User: A histidine on one of the target's helices draws hydrogen bonds from both the framework and a loop of this nanobody. What surrounds it?

The target is a MoaD family protein from a Candidatus Bathyarchaeota archaeon: MHQNYINGKHINGYSESFQETDIRKFHTNLLEAGLTKLRVKVEYIGHIKEMIRSGREEELEIVEGASLADLLSMLAEKYGEPFRKAVYEPGSSDVKQSFIITVNGYLLNQLSGGVETKLKHGDHVILMSVVSGG

The starting nanobody is: QVQLVESGGGLVQPGGSLRLSCAASGFSFHVNPMYWVRQPPGKGLEWVSGISHKGDTAIYADSVEGRFTIIRDNDKKMVYLQMTSLKTEDTAVYYCAKGGIAVSDAGLVYEGQGTQVTVSS

Modelled complex:
Amino acid sequence: MHQNYINGKHINGYSESFQETDIRKFHTNLLEAGLTKLRVKVEYIGHIKEMIRSGREEELEIVEGASLADLLSMLAEKYGEPFRKAVYEPGSSDVKQSFIITVNGYLLNQLSGGVETKLKHGDHVILMSVVSGG
Amino acid sequence: QVQLVESGGGLVQPGGSLRLSCAASGFSFHVNPMYWVRQPPGKGLEWVSGISHKGDTAIYADSVEGRFTIIRDNDKKMVYLQMTSLKTEDTAVYYCAKGGIAVSDAGLVYEGQGTQVTVSS
């Protein structure tokens, strides 16, 4: 068992009793315990980058077995409503027809599993919002 | 949308046992680590236990190690907390929480109303 005692992080709210670094250690330990992790790169292009106030790209270590849909869901939790508005149809988990996703250069409709496509180590995911004509 | 529904709480005497349950839906349960957190009366949330996405690794707060066991059933999308040798200090509302799939995402999500555990003579 770990040497350090644990303070967790409060979900979607303020907590005076939690320390983020302690939860990160436990979260990391759980993800490392018996896991093969996948390193994926997510690149943001267009209006979505500004909506979520992110840098151009981020590298993530995620659990083996995760799908593109799982990655999108995690990013939606991380960035909140701005991400959801950019990517998904209102009130839905369906990706907007106008939103462009590629995995290693292949468009979403070129992936036989669509959003359920399993990610692999080294995958490069591009999330791109096109400029609205309206 | 993440849904987590806790149950199994109640009133027990010190030294007693309870098993808490958490029914999960609205996300890919099998890829997420899961946690129990609790809120003692008049205090903030504290972390209790966590379990890896496969269920093969579990970690515990020092205050509960050896007395509590976290278990998951990925087929039924359930998380359990088996509590034994309960102490008055274990009195709290217990919440089930979902972790993220990425190492850099330490955020926990909880949605339920929690389940009250009261340990009292």
């Amino acid at each position: 068992m770990h040497q350090n005692y644990i303070n967790g992080k409060h979900i979607n709210g303020y907590s005076e009793s939690f320390q983020e670094t302690d939860i990160r250690k436990f979260h990391t330990n759980l993800l490392e315990a018996g896991l093969t992790k996948l390193r994926v790169k997510v690149e943001y292009i267009g209006h979505i980058k500004e909506m979520i106030r992110s840098g151009r790209e981020e590298e993530l270590e995620i659990v083996e077995g995760a799908s593109l849909a799982d990655l999108l869901s995690m990013l939606a939790e991380k960035y909140g409503e701005p991400f959801r508005k950019a990517v998904y149809e209102p009130g839905s988990s369906d990706v907007k027809q106008s939103f462009i996703i590629t995995v290693n250069g292949y468009l979403l409709n070129q992936l036989s599993g669509g959003v359920e496509t399993k990610l692999k180590h080294g995958d490069h995911v591009i999330l791109m919002s096109v400029v609205s004509g309206g | 949308q993440v849904q987590l529904v806790e149950s199994g709480g109640g009133l027990v005497q010190p030294g007693g046992s309870l098993r808490l349950s958490c029914a999960a839906s609205g996300f890919s349960f099998h890829v997420n680590p899961m946690y129990w957190v609790r809120q003692p009366p008049g205090k903030g949330l504290e972390w209790v236990s966590g379990i890896s996405h496969k269920g093969d690794t579990a970690i515990y707060a020092d205050s509960v190690e050896g007395r509590f066991t976290i278990i998951r059933d990925n087929d039924k999308k359930m998380v359990y907390l088996q509590m034994t040798s309960l102490k008055t200090e274990d009195t709290a509302v217990y919440y089930c929480a979902k972790g993220g799939i990425a190492v850099s995402d330490a955020g926990l999500v909880y949605e339920g109303q929690g389940t009250q555990v009261t340990v009292s003579s």

Reply: The structures and binding changes here come from a computational model, not from laboratory measurement. Numbering is sequential along each chain, with no antibody scheme.

That histidine, target H27, hydrogen-bonds to binder Y35 and the backbone of CDR3, the third binding loop. In that loop, I101 and V103 pair backbone to backbone with target V63 and E61. Nearby, the target offers hydrophobic L30, L31 and M74, and charged D70, E77 and K78. Each step is compared with the baseline, the best design so far.

User: What do T57A in CDR2 and D105E in CDR3 do?

Reply: The pair scores level with the baseline and is not kept. Alanine gives up most of threonine's contact with target A33, while the longer glutamate reaches a salt bridge with target K78. The effects may cancel, or both may be small.

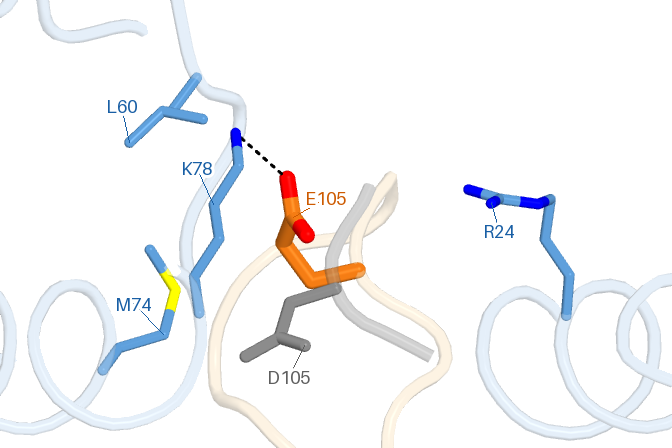
D105E near target M74 and K78, with the old side chain gray, the new one orange and target residues blue. Only one of the repeated predictions is pictured each time, with dashes for its possible hydrogen bonds; the text goes by what most predictions agree on, which may be fewer bonds.

User: What about G100S in CDR3?

Reply: It is expected to enhance affinity and joins the baseline. Serine keeps glycine's backbone hydrogen bond to target H27, while framework V37 and W47 gain contacts with target F18 and I23. Serine is less flexible than glycine, so it may steady the loop.

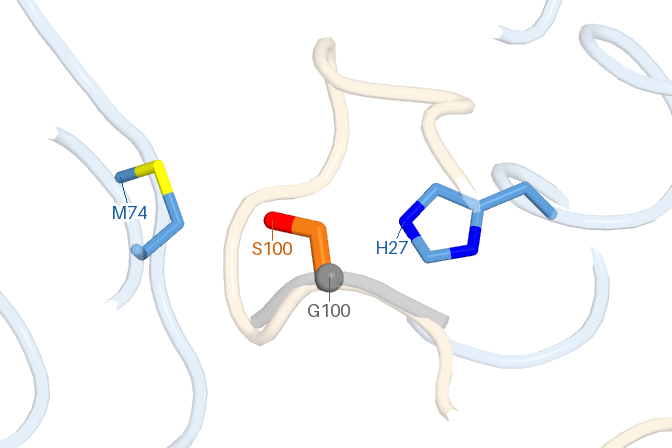
G100S beside target H27 and M74.

User: And S100N with D105I?

Reply: This step scores far below the baseline. Asparagine retains the backbone bond to target H27, but isoleucine loses the one aspartate makes and lies against target M74 and K78. Either that loss or extra bulk at 100 could be responsible.

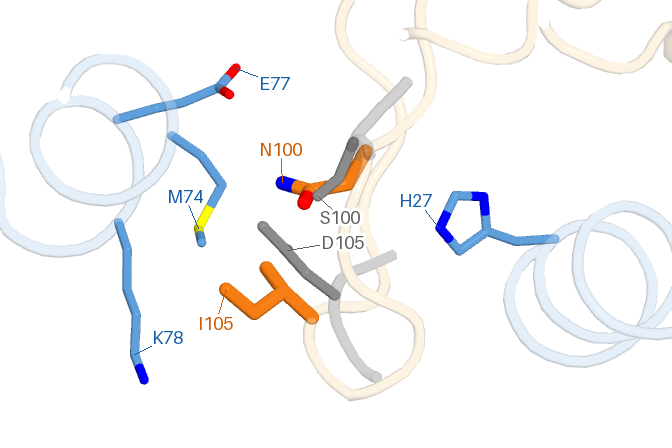
S100N and D105I with target H27, M74, E77 and K78.

User: How does S100K fare alone?

Reply: By the model, it is far less likely to bind. The serine design bonds to target H27, whereas the lysine design cannot be placed reliably. A long, charged side chain probably fits poorly here.

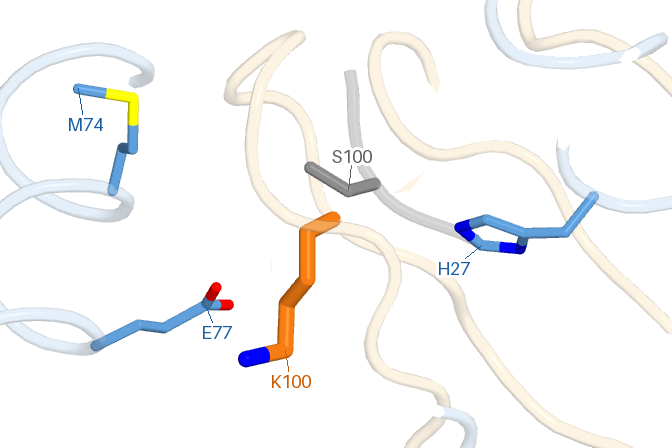
S100K with target H27, M74 and E77.

User: What happens with S52N in CDR2 plus D105Y?

Reply: They score above the baseline, and both carry forward. Asparagine rests against target L30, which serine only grazes. Tyrosine keeps the backbone bond to target H27, spreads over M74, E77 and K78, and hydrogen-bonds to E77's backbone. A ring plausibly suits methionine and the carbon stems of those charged residues, though this step cannot divide the credit.

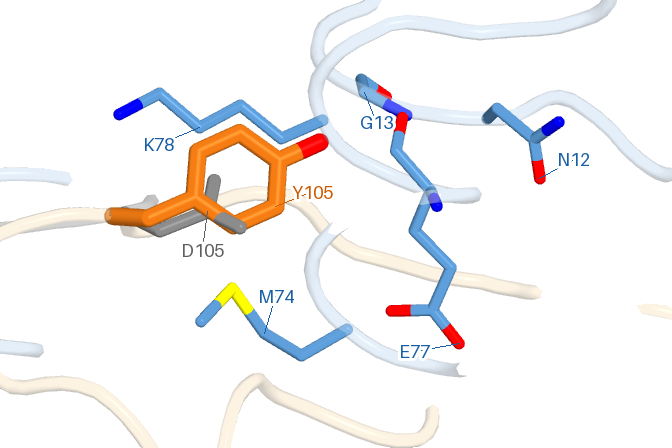
D105Y alongside target M74, E77 and K78.

User: What about Y35L, Y105I and L108V together?

Reply: They are expected to reduce affinity. Leucine at 35 trades the hydrogen bond to target H27 and contacts with I23 and L30 for contact with F26. Isoleucine still meets target M74 and K78 but loses the bonds to H27 and E77. The shorter valine at 108 draws back from target F18 and I23. Any of these losses could matter.

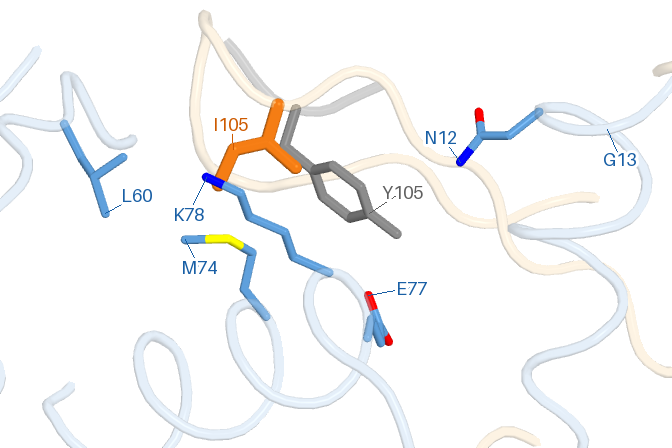
Y105I among target L60, M74, E77 and K78.

User: And S28Y in CDR1 with I51V in CDR2?

Reply: The model makes this variant far less likely to bind. Serine's hydrogen bond to target D70 gives way to a ring lying against D70 and bonding to target E116. Position 51 only brushes target L30 either way. The lost D70 bond may be costly, or the smaller valine may disturb the nanobody's own packing.

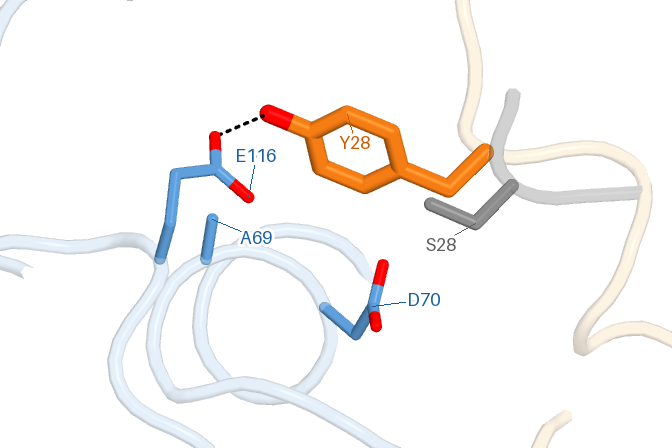
S28Y near target A69, D70 and E116.

User: What comes of T57A, I59L and A106S?

Reply: Predicted affinity is about unchanged, so the baseline stands. Position 57 stays at the fringe. Leucine at 59 keeps target L30 but exchanges F26 for N29, and serine at 106 adds target I23 to alanine's contacts with R24 and H27.

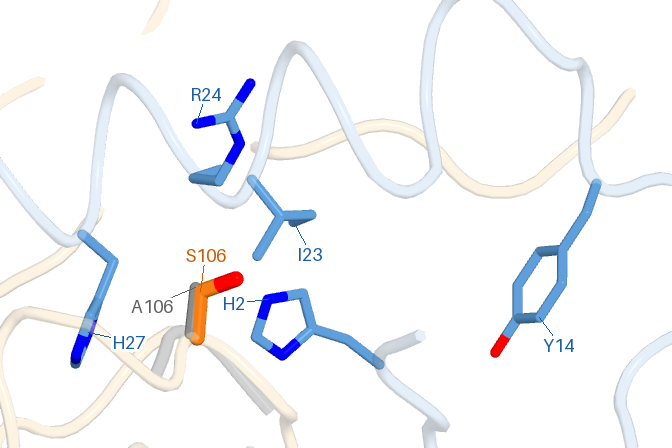
A106S with target I23, R24 and H27.

User: What about A106W?

Reply: It scores on a par with the baseline and is not adopted. Tryptophan keeps target R24 and H27 and extends to E20 and I23, while binder Y35 loses its contact with I23. This part of CDR3 seems to have room for bulk without rewarding it.

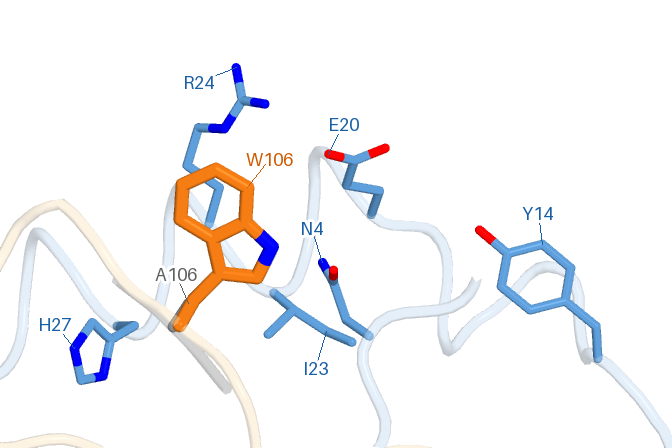
A106W with target E20, I23, R24 and H27.

User: And S100G with A102S?

Reply: The pair scores below the baseline. Glycine loses serine's light contact with target H27, L31 and M74. At 102, a backbone bond to target H27 gives way to a serine bond to E61's backbone. The nanobody shifts, losing contacts with target L31 and I23. A looser loop would agree with the G100S result, though A102S may contribute.

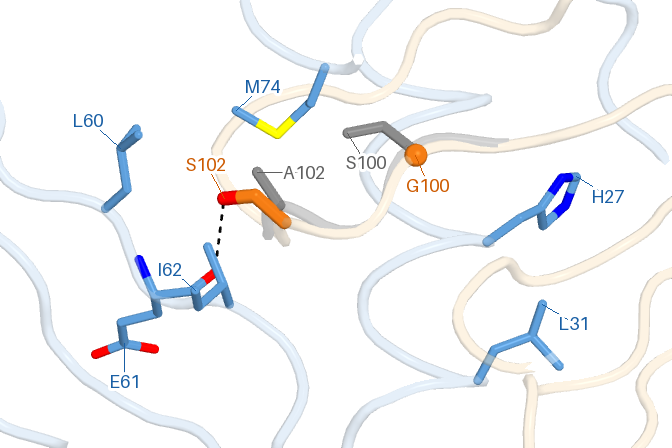
S100G and A102S near target H27, E61 and M74.

User: How do Y35A and Y105S fare?

Reply: They are expected to reduce affinity sharply. Alanine touches target F26 but cannot make tyrosine's hydrogen bond to H27. Serine keeps only the backbone bond to target H27, giving up M74, E77 and K78. The nanobody settles differently, suggesting that one or both rings help seat it.

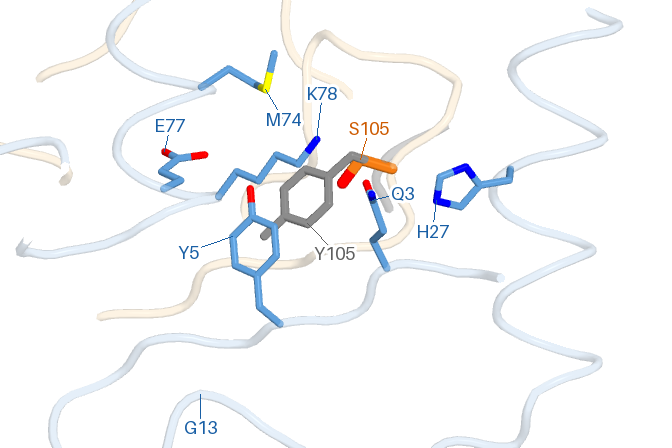
Y105S with target H27, M74, E77 and K78.

User: What does I101Y do?

Reply: It scores far below the baseline. Isoleucine nestles among target I62, V63, D70 and M74 while pairing with V63's backbone. With tyrosine, the model finds no dependable arrangement. The larger, polar-tipped ring probably overfills this mostly hydrophobic space.

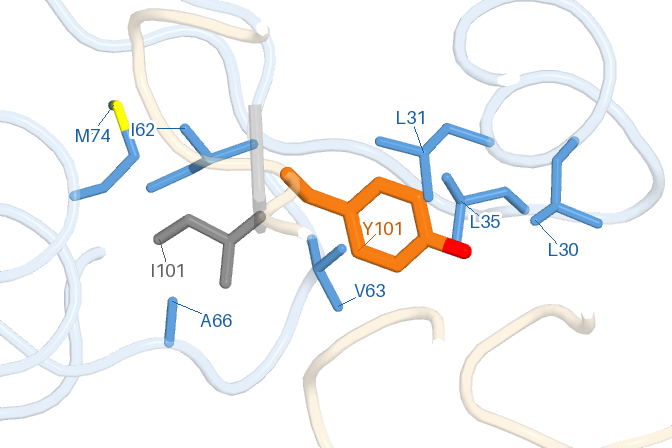
I101Y laid onto the earlier design's pose, near target I62, V63 and M74.

User: What about N32H in CDR1, H53N in CDR2 and A106S?

Reply: By the model, this design is more likely to bind, and it becomes the baseline. Histidine at 32 grazes target D70, where asparagine has no lasting contact. Asparagine at 53 keeps target V63 but releases L35, which binder N52 picks up, and binder V31 gains target G65. Serine at 106 meets target R24 and H27 as alanine does. These modest changes do not clearly explain the gain, and no replacement is isolated.

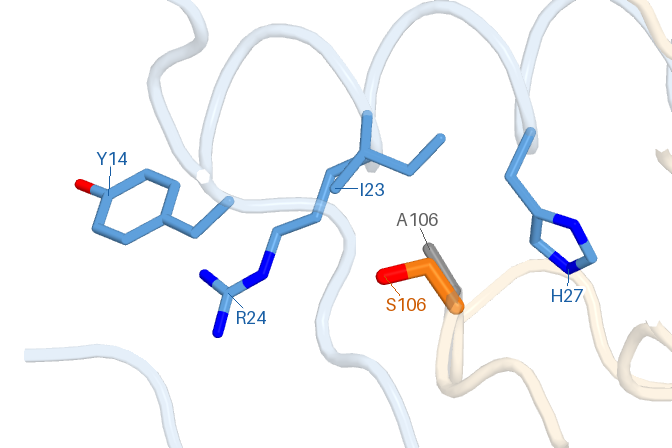
A106S beside target I23, R24 and H27.

User: And V103Y with V109L, both in CDR3?

Reply: They score below the baseline. Tyrosine preserves the backbone pairing with target E61, loses T28, reaches E32 and I62, and bonds to L31's backbone. Leucine at 109 leaves target E77 for Y5, and binder N52 loses target L35. The added contacts apparently do not offset the lost ones.

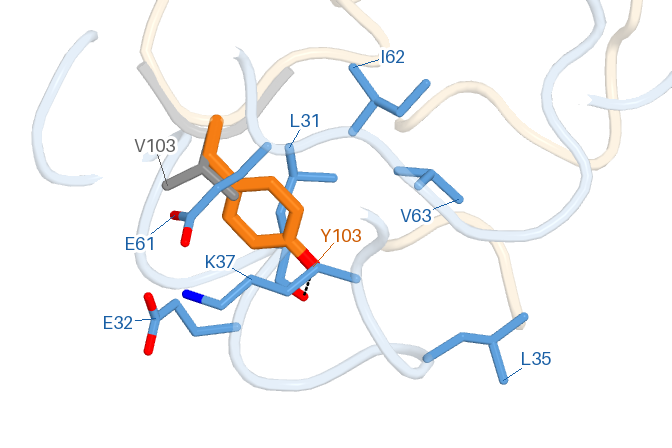
V103Y among target L31, E32, K37, E61 and I62.

User: What happens with S100W and I101L?

Reply: A large drop in affinity is expected. Where serine sits lightly, tryptophan presses on target M74, E77 and K78. Leucine keeps the backbone pairing with target V63, but its side chain leaves I62 and V63 for A66. The nanobody moves and its Y105 loses target E77, perhaps because the two rings compete for one surface.

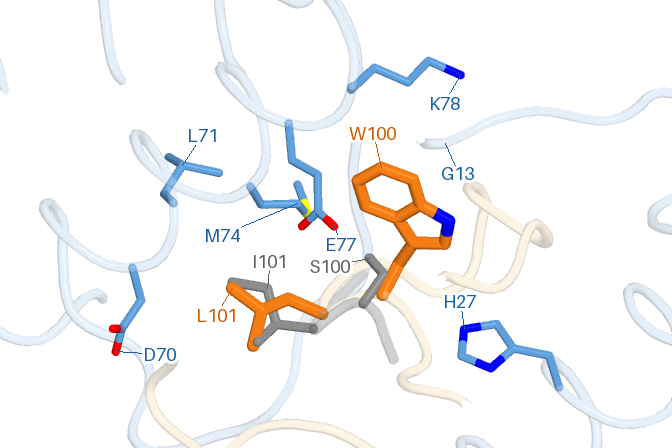
S100W and I101L with target D70, M74, E77 and K78.

User: What about Y105H, S106V and V109A?

Reply: This combination is less likely to bind, by the model. Histidine retains target H27, M74 and K78 but loses E77, as does alanine at 109, which meets target I6 instead. Valine at 106 adds target I23, and the binding position shifts. Losing E77 is a plausible cause.

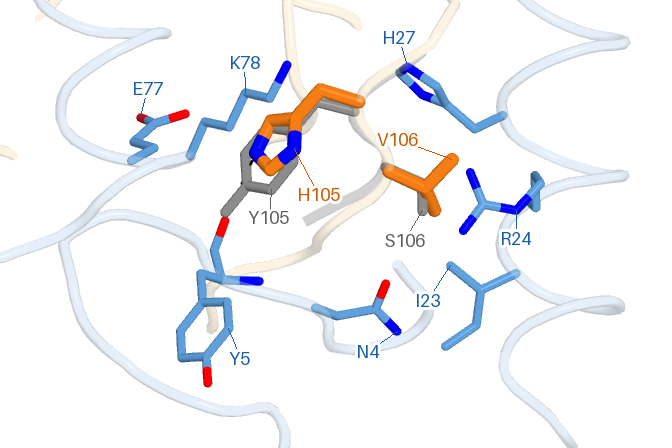
Y105H and S106V near target I23, R24, H27, E77 and K78.

User: Which design is best overall, and what does this target want?

Reply: The best carries N32H, S52N, H53N, G100S, D105Y and A106S. It scores far above the start, with moderate confidence in its predicted interface.

Its sequence is: QVQLVESGGGLVQPGGSLRLSCAASGFSFHVHPMYWVRQPPGKGLEWVSGINNKGDTAIYADSVEGRFTIIRDNDKKMVYLQMTSLKTEDTAVYYCAKGSIAVSYSGLVYEGQGTQVTVSS

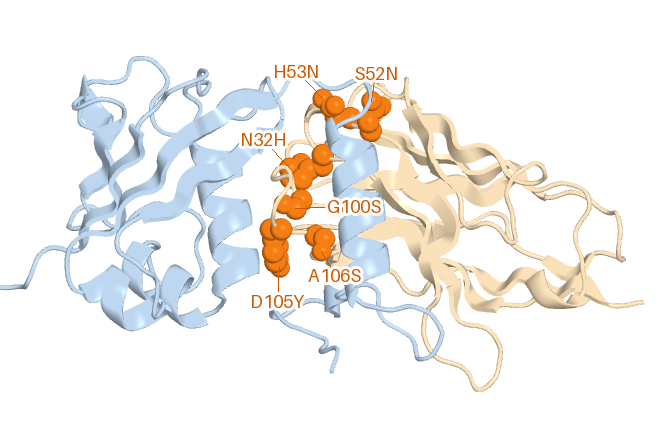
The whole final complex, with the target pale blue, the binder pale orange and side chains that differ from the start as orange spheres.

The predictions favor a binder that hydrogen-bonds to target H27 through Y35 and the CDR3 backbone at 102 and 105, while branched, hydrophobic I101 and V103 pair with the target's strand. They favor a small serine at binder position 100 and, on evidence from combined replacements, tyrosine at 105 across target M74, E77 and K78. The best design also keeps binder S28 bonded to target D70, and binder K98 in a salt bridge with target E77.

Binder position 106 tolerates both small and large side chains. The predictions most clearly disfavor lysine at 100 and tyrosine at 101. Combinations that enlarge 100, put tyrosine at 28 or 103, or remove it from 35 or 105 also score lower, even when they add new contacts.